# A minibinder against a nitroreductase family protein

The starting design was a 65-residue helical minibinder that rested two helices against a nitroreductase family protein.

Target sequence: MELLDVMLKRRSTRKFNQEPITKEELDKILASALLAPTSMNRKPCNFMVVERKETLEELSKAKDHGADLISGADKAIVVVADTFLADTWIEDSSIALTYMHLMAAELDIGSCWVQIHLRSRDGVDSEEIVREILKIDDYYRVVGILALGHSDNIPKPHSLEDIDKNKIHFLV

Starting binder: FMGNLKEKLPSLTDFEIQSLHNDFEDGNLAVLIKKLRNFADKSTGPERAAAEQLARDAEAALARQ

A model of the two together, with the target as the first chain:
């Protein structure tokens, strides 16, 4: 499949069925995350795979809105950035999340990027809530969580005709 | 240096132990020292003393580079 076709196909999936993600599928998704470029090749991101239903339910409550879908996922991958290694953790984490989202689309696995950075639950920082669930120190930062699962209803692919070409500016 | 980290620093999770191990294997001694000092500052008793000693050993290794 051409990379552009994967990019058109990639949509956020928020409702998952009960079909499990296989080890082979998960390995490819994790490999794509580990292949993602990082600033100065510092590799500050760790990928914490959550499979246990109890922990998925805890993560689903980490922010006021938009995390509920995690409780229905087969798996979630929490991207945990080591800020002693890198100050570009937002960028490095975002690239890794995007790589995994695209790989999931290639494999016909539903996924959703659940934003954690700059989010809260009842006024409590969502990153702090996630760090407590994972039992990690405060120098670890969390941009987001990728929820993963198969779905019975795949959103319609994007079309190249829908892109906003007014955002493209050629300079002399 | 990396032998028995979990035994010496039992309050660290397996993830945190692996993180320290990776820093050492990757040659990131300055980062390793910062993490050990950060942990020691939050610890007491034998565990604090062990973390401080590990940090001093890593500082000595870094100084010899």
């Amino acid at each position: 499949m051409e990379l552009l076709d994967v990019m058109l196909k990639r949509r956020s999936t928020r409702k998952f069925n009960q079909e499990p993600i296989t080890k082979e599928e998960l390995d490819k998704i994790l490999a794509s995350a580990l292949l993602a470029p990082t600033s100065m090749n510092r590799k500050p991101c760790n990928f914490m795979v959550v499979e246990r239903k109890e922990t998925l339910e805890e993560l689903s409550k980490a922010k006021d809105h938009g995390a509920d879908l995690i409780s229905g996922a087969d798996k979630a991958i929490v991207v945990v950035a080591d800020t002693f290694l890198a100050d570009t953790w937002i960028e490095d984490s975002s690239i890794a999340l995007t790589y995994m989202h695209l790989m999931a689309a290639e494999l016909d696995i539903g996924s959703c990027w659940v934003q954690i950075h700059l989010r809260s639950r009842d006024g409590v920082d969502s990153e702090e809530i996630v760090r407590e669930i994972l039992k990690i120190d405060d120098y670890y930062r969390v941009v987001g969580i990728l929820a993963l699962g198969h779905s019975d209803n795949i959103p319609k692919p994007h079309s190249l005709e829908d892109i906003d070409k007014n955002k493209i500016h050629f300079l002399v | 240096f990396m032998g028995n980290l979990k035994e010496k620093l039992p309050s660290l999770t397996d993830f945190e132990i692996q993180s320290l191990h990776n820093d050492f294997e990757d040659g990131n001694l300055a980062v390793l020292i910062k993490k050990l000092r950060n942990f020691a500052d939050k610890s007491t008793g034998p565990e604090r003393a062990a973390a401080e000693q590990l940090a001093r050993d890593a500082e000595a290794a870094l100084a010899r580079q």

On the binder's first helix, Phe15 packed against target residues Asn46, Met48, Ile136 and Tyr140. Ser19 hydrogen-bonded to that tyrosine, and Asp23 lay near the target's like-charged Asp82. On the second helix, Val31, Lys34 and Lys35 gathered around target Phe84. Lys35 also formed a salt bridge with target Asp82, while Asn38 and Lys42 met the target's acidic loop at Asp137 and Asp138.

All structures and binding effects here came from computation, not experiment. Each variant was made from the best design so far and compared with it.

## 1. Lys34Ile

Lys34Ile was predicted to be harmful. Isoleucine packed on target Phe84 as lysine had, while the binder's Lys42 lost its salt bridge to target Asp138. Lysine's charge may suit this acidic surface better, though the contacts did not settle the cause.

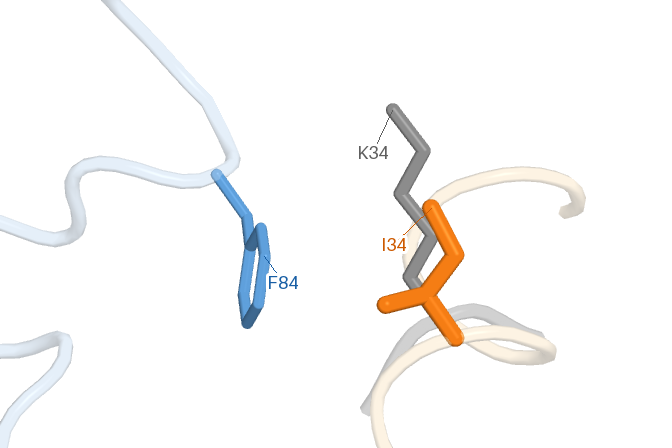
Lys34Ile beside target Phe84, with the old side chain in gray, the new one in orange and target residues in blue. In every panel, a dashed line is a polar contact in that particular model; the text follows the consensus of the predictions, so the two can differ.

## 2. Thr13Asp and Lys35Tyr

Together, Thr13Asp and Lys35Tyr were predicted to be very harmful, leaving no reliable pose. Thr13 had only grazed target Lys135, whereas Lys35 had paired with target Asp82 and packed on Phe84 and Tyr139. Losing that lysine seemed the likelier cause.

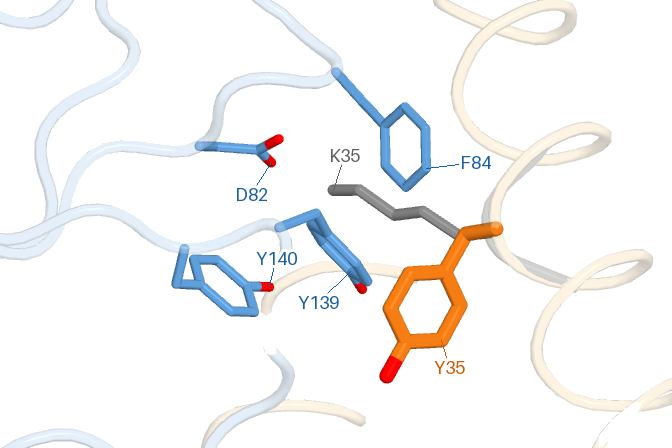
Lys35Tyr laid onto the earlier pose, near target Asp82, Phe84, Tyr139 and Tyr140.

## 3. Ser19Thr and Asn38His

The prediction for Ser19Thr with Asn38His was helpful, and both were carried forward. Threonine kept serine's hydrogen bond to target Tyr140. Histidine kept the bond to target Asp137, added one to Asp138 and packed on Tyr139, although binder Lys42 let go of Asp138. A polar ring plausibly suits this acidic, aromatic patch, but neither mutation was tested alone.

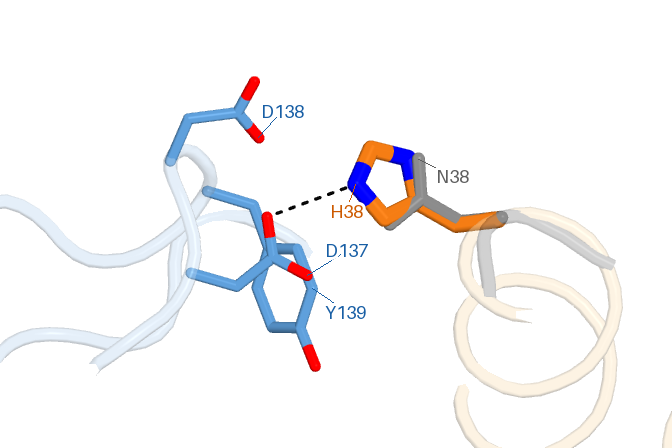
Asn38His with target Asp137, Asp138 and Tyr139.

## 4. Lys35Ala and His38Phe

Combining Lys35Ala and His38Phe was predicted to do severe harm, and the binder could not be placed with confidence. Alanine cannot form lysine's salt bridge to target Asp82, and phenylalanine cannot make histidine's hydrogen bonds to the acidic loop. Either loss could have mattered.

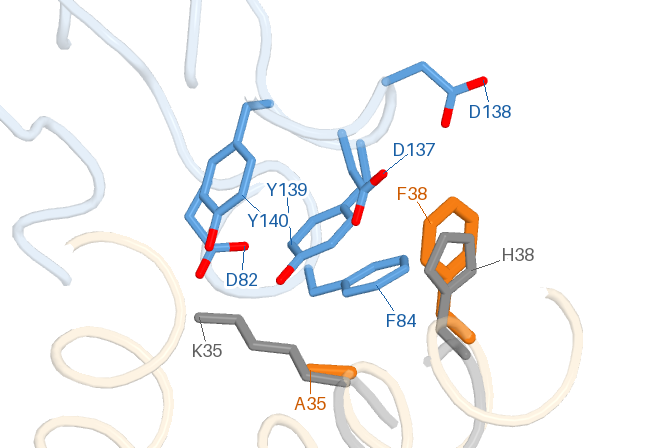
Lys35Ala and His38Phe among target Asp82, Phe84 and Asp137 through Tyr140.

## 5. Thr13Tyr and Phe15Val

Thr13Tyr plus Phe15Val came out as harmful in the prediction. Tyr13 gained packing on target Lys135 and Ile136, and binder Glu16 settled against target Asp137. Val15 still reached target Met48 and Ile136 but lost Asn46 and Tyr140, suggesting that the gains could not replace the phenyl ring.

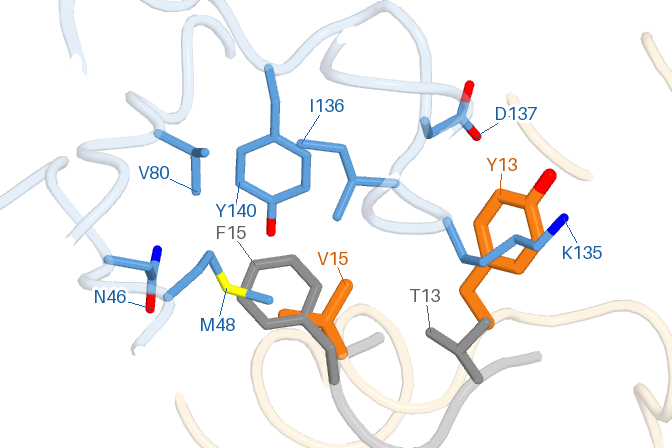
Thr13Tyr and Phe15Val near target Asn46, Met48, Lys135, Ile136 and Tyr140.

## 6. Glu16Asn

Glu16Asn was predicted to be helpful and was kept. Glutamate had placed a negative charge beside target Asp137, and the neutral asparagine hydrogen-bonded to it instead, probably turning repulsion into attraction. Binder His38 now packed on Asp137 in place of hydrogen-bonding to it.

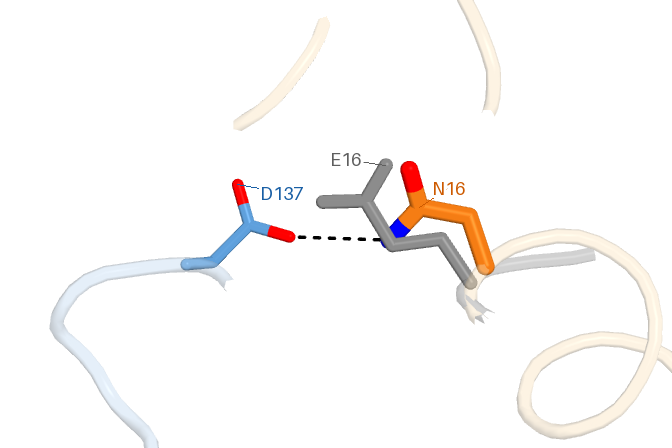
Glu16Asn beside target Asp137.

## 7. Pro46Ala

Pro46Ala was predicted to be harmless but no improvement, so it was not kept. Neither residue, on the binder's third helix, made steady contact with the target.

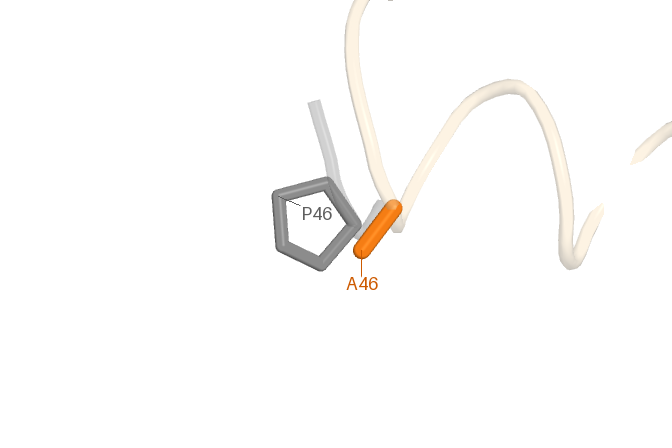
Pro46Ala, with no target residue close enough to draw.

## 8. Phe15Val and Val31Thr

Heavy harm was predicted for Phe15Val with Val31Thr. Phe15 had by now added target Val80 to its contacts, whereas valine merely brushed Met48 and Ile136. The more polar Thr31 held target Phe84 but lost Leu85. Both hydrophobic patches thus appeared less well covered, even though binder His38 gained packing on Phe84.

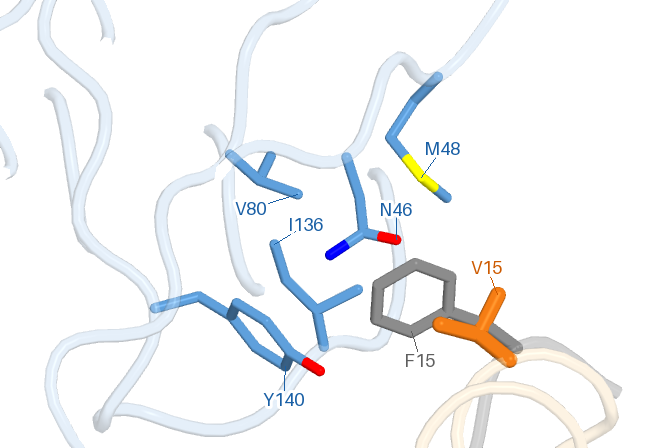
Phe15Val with target Asn46, Met48, Val80, Ile136 and Tyr140.

## 9. Thr19Val and Lys35Val

Thr19Val and Lys35Val were jointly predicted to be very harmful, and no convincing pose emerged. The pair removed both the hydroxyl that had bonded to target Tyr140 and the charge that had paired with target Asp82. Their separate costs were unknown.

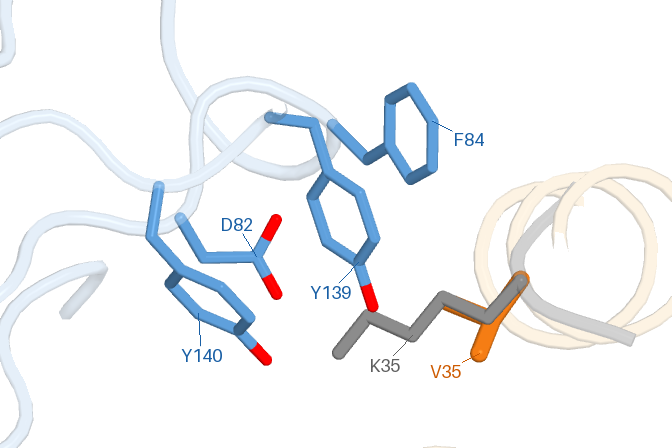
Lys35Val near target Asp82, Phe84, Tyr139 and Tyr140.

## 10. Glu25Arg and Ile33Val

Glu25Arg with Ile33Val was predicted to help, and both were carried forward. Neither position touched the target steadily before or after, so contacts did not explain the gain. A less negative binder might suit the acidic site, but that remained a guess.

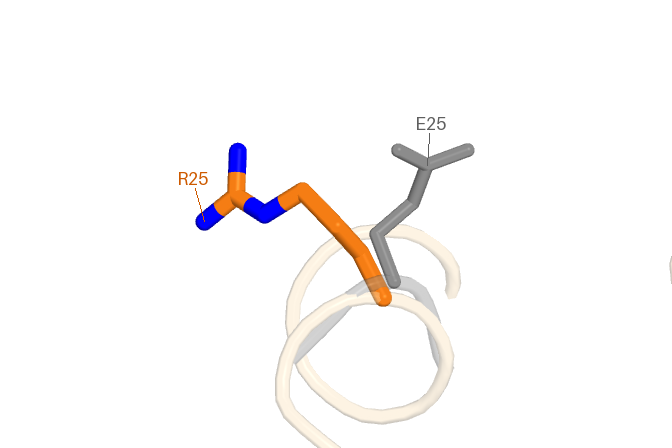
Glu25Arg, with no target residue near enough to show.

## 11. Phe15Tyr

On its own, Phe15Tyr was predicted to be very harmful. Tyrosine hydrogen-bonded to the side chain and backbone of target Asp137 and still packed on Met48, Ile136 and Tyr140, but it lost Asn46 and Val80. The hydroxyl probably kept the ring from seating fully in this largely nonpolar pocket.

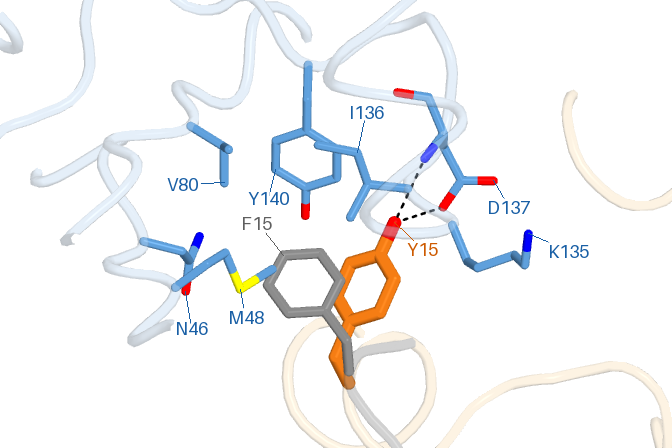
Phe15Tyr among target Asn46, Met48, Val80, Ile136, Asp137 and Tyr140.

## 12. Asp23Phe

The predicted effect of Asp23Phe was strongly harmful. It removed the like charge near target Asp82 and packed on Leu85, while binder Lys35 and His38 gained contacts. However, binder Phe15 lost target Val80, Asn28 lost Leu85, and Val31 lost Phe84. The bulky ring may have nudged the binder out of position.

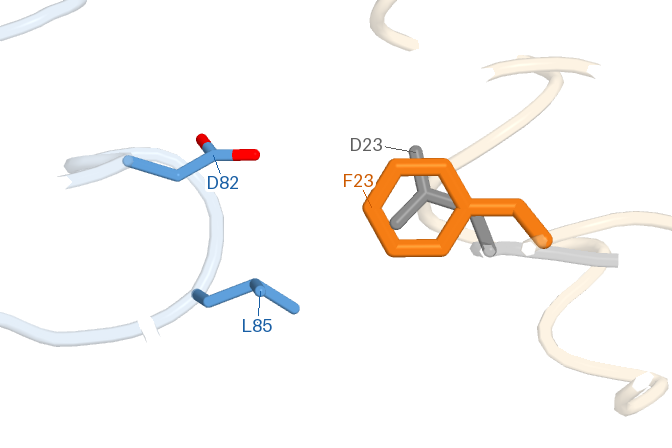
Asp23Phe beside target Asp82 and Leu85.

## 13. Asp23Glu and Lys35Ile

Pairing Asp23Glu with Lys35Ile was predicted to be very harmful. Isoleucine kept lysine's packing on target Phe84 and Tyr139 but not the salt bridge to Asp82, which still faced a negative charge at binder position 23. That imbalance may have contributed, as may the loss of binder Phe15's contact with target Val80 and Asn28's with Leu85.

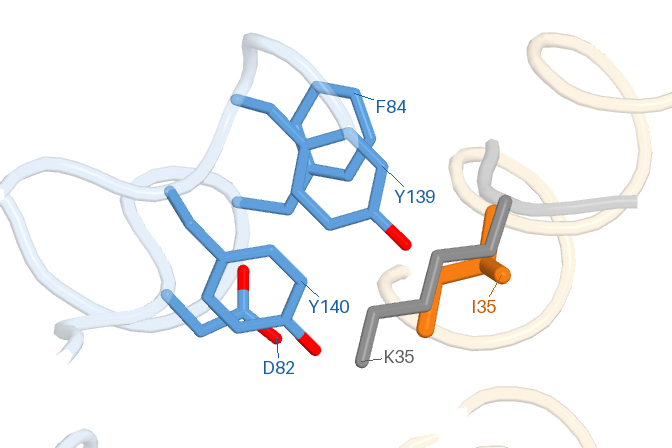
Lys35Ile with target Asp82, Phe84, Tyr139 and Tyr140.

## 14. Phe15His and Asn28Gln

Phe15His with Asn28Gln was predicted to be highly harmful, and the binder took a different pose. His15 left the pocket, bonding to the backbone of target Asp138 and packing on Arg141. Gln28 lost asparagine's contact with target Leu85. Histidine was perhaps too polar for the pocket, though either mutation could have driven the move.

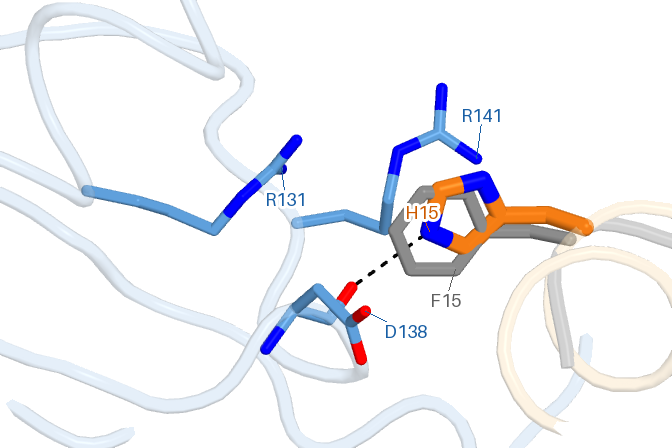
Phe15His, with the old binder laid onto the new pose, near target Arg131, Asp138 and Arg141.

## 15. Asn28Tyr

Asn28Tyr alone was predicted to do great harm and gave no dependable pose. Asparagine had packed on target Leu85 from the loop between the binder's first two helices. A larger side chain may not fit there, or may disturb the turn.

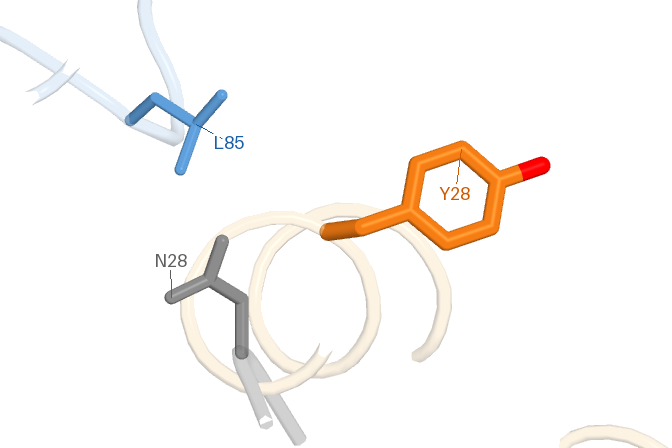
Asn28Tyr laid onto the earlier pose beside target Leu85.

## 16. Val31Leu and Lys35Arg

For Val31Leu with Lys35Arg, the prediction was very harmful. Both still packed on target Phe84, and arginine kept the Asp82 salt bridge, but Leu31 lost Leu85 and Arg35 lost Tyr139. Binder Phe15 and Asn28 also slipped from target Val80 and Leu85, respectively. Fit therefore seemed to matter alongside charge.

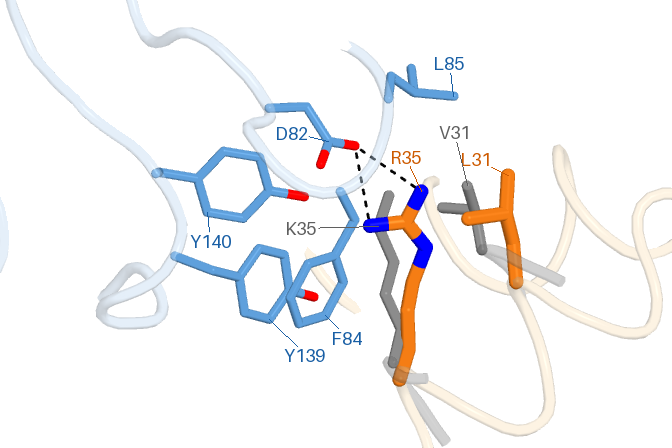
Val31Leu and Lys35Arg with target Asp82, Phe84, Leu85 and Tyr139.

## 17. Asn16Arg and Lys34Arg

Asn16Arg and Lys34Arg together were predicted to be harmful. Arg34 packed on target Phe84 as lysine had. Arg16 replaced a hydrogen bond to target Asp137 with a salt bridge, but binder Lys42 lost its own bridge to that aspartate, so the two may have competed.

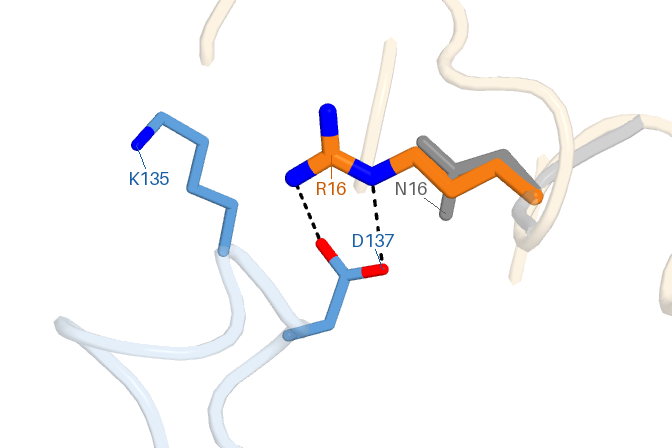
Asn16Arg near target Lys135 and Asp137.

## 18. Lys35Asn and His38Ile

Severe harm was predicted for Lys35Asn with His38Ile, and the binder's placement became uncertain. Asparagine lacks the charge and reach lysine had offered target Asp82, and isoleucine cannot hydrogen-bond to Asp138 as histidine had. Both losses may have contributed.

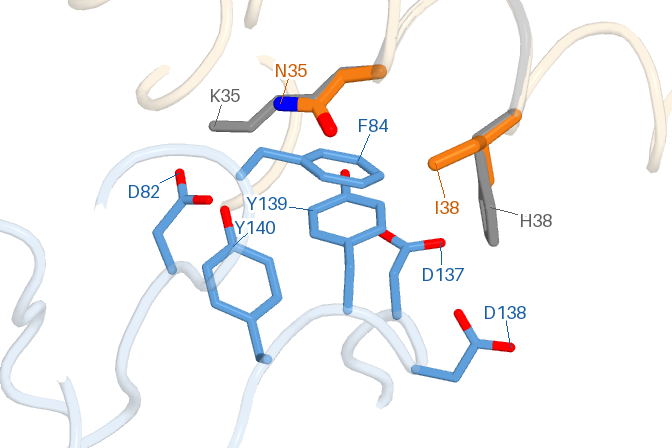
Lys35Asn and His38Ile laid onto the earlier pose, near target Asp82, Phe84 and Asp137 through Tyr140.

## The final design

The best design overall was variant 10, carrying Glu16Asn, Ser19Thr, Glu25Arg, Ile33Val and Asn38His. It was predicted to be a large improvement on the start, with a confidently modelled interface, although Thr19's bond to target Tyr140 was no longer among its contacts.

Final binder: FMGNLKEKLPSLTDFNIQTLHNDFRDGNLAVLVKKLRHFADKSTGPERAAAEQLARDAEAALARQ

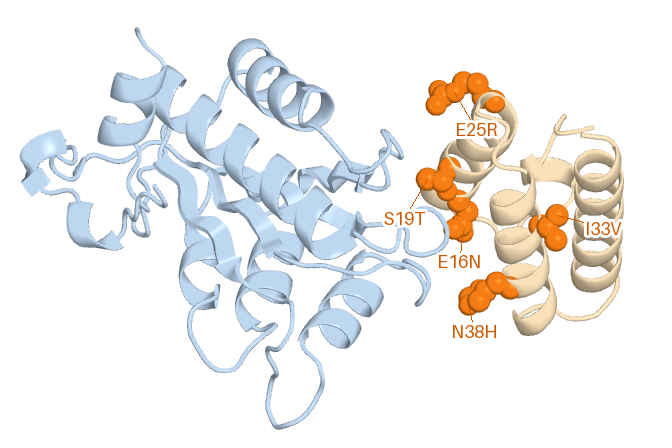
The final complex, with the target in pale blue, the binder in pale orange and the changed side chains as orange spheres.

## What this target wants from a binder

The predictions favored phenylalanine at binder position 15, filling the target pocket of Asn46, Met48, Val80, Ile136 and Tyr140. Variants with smaller or more polar residues there all fared worse. Around target Phe84 and Leu85, they favored compact Asn28 and Val31 beside Lys34. Lys35 combined a salt bridge to target Asp82 with aromatic packing, and every variant replacing it fared far worse, though each carried a second mutation.

Along the target's Asp137 to Tyr139 loop, the predictions favored hydrogen-bond donors and a positive charge: Asn16, His38 and Lys42. They argued against an acid at binder position 16, bulky rings at 23 or 28, and new contacts gained at the expense of the existing hydrophobic fit.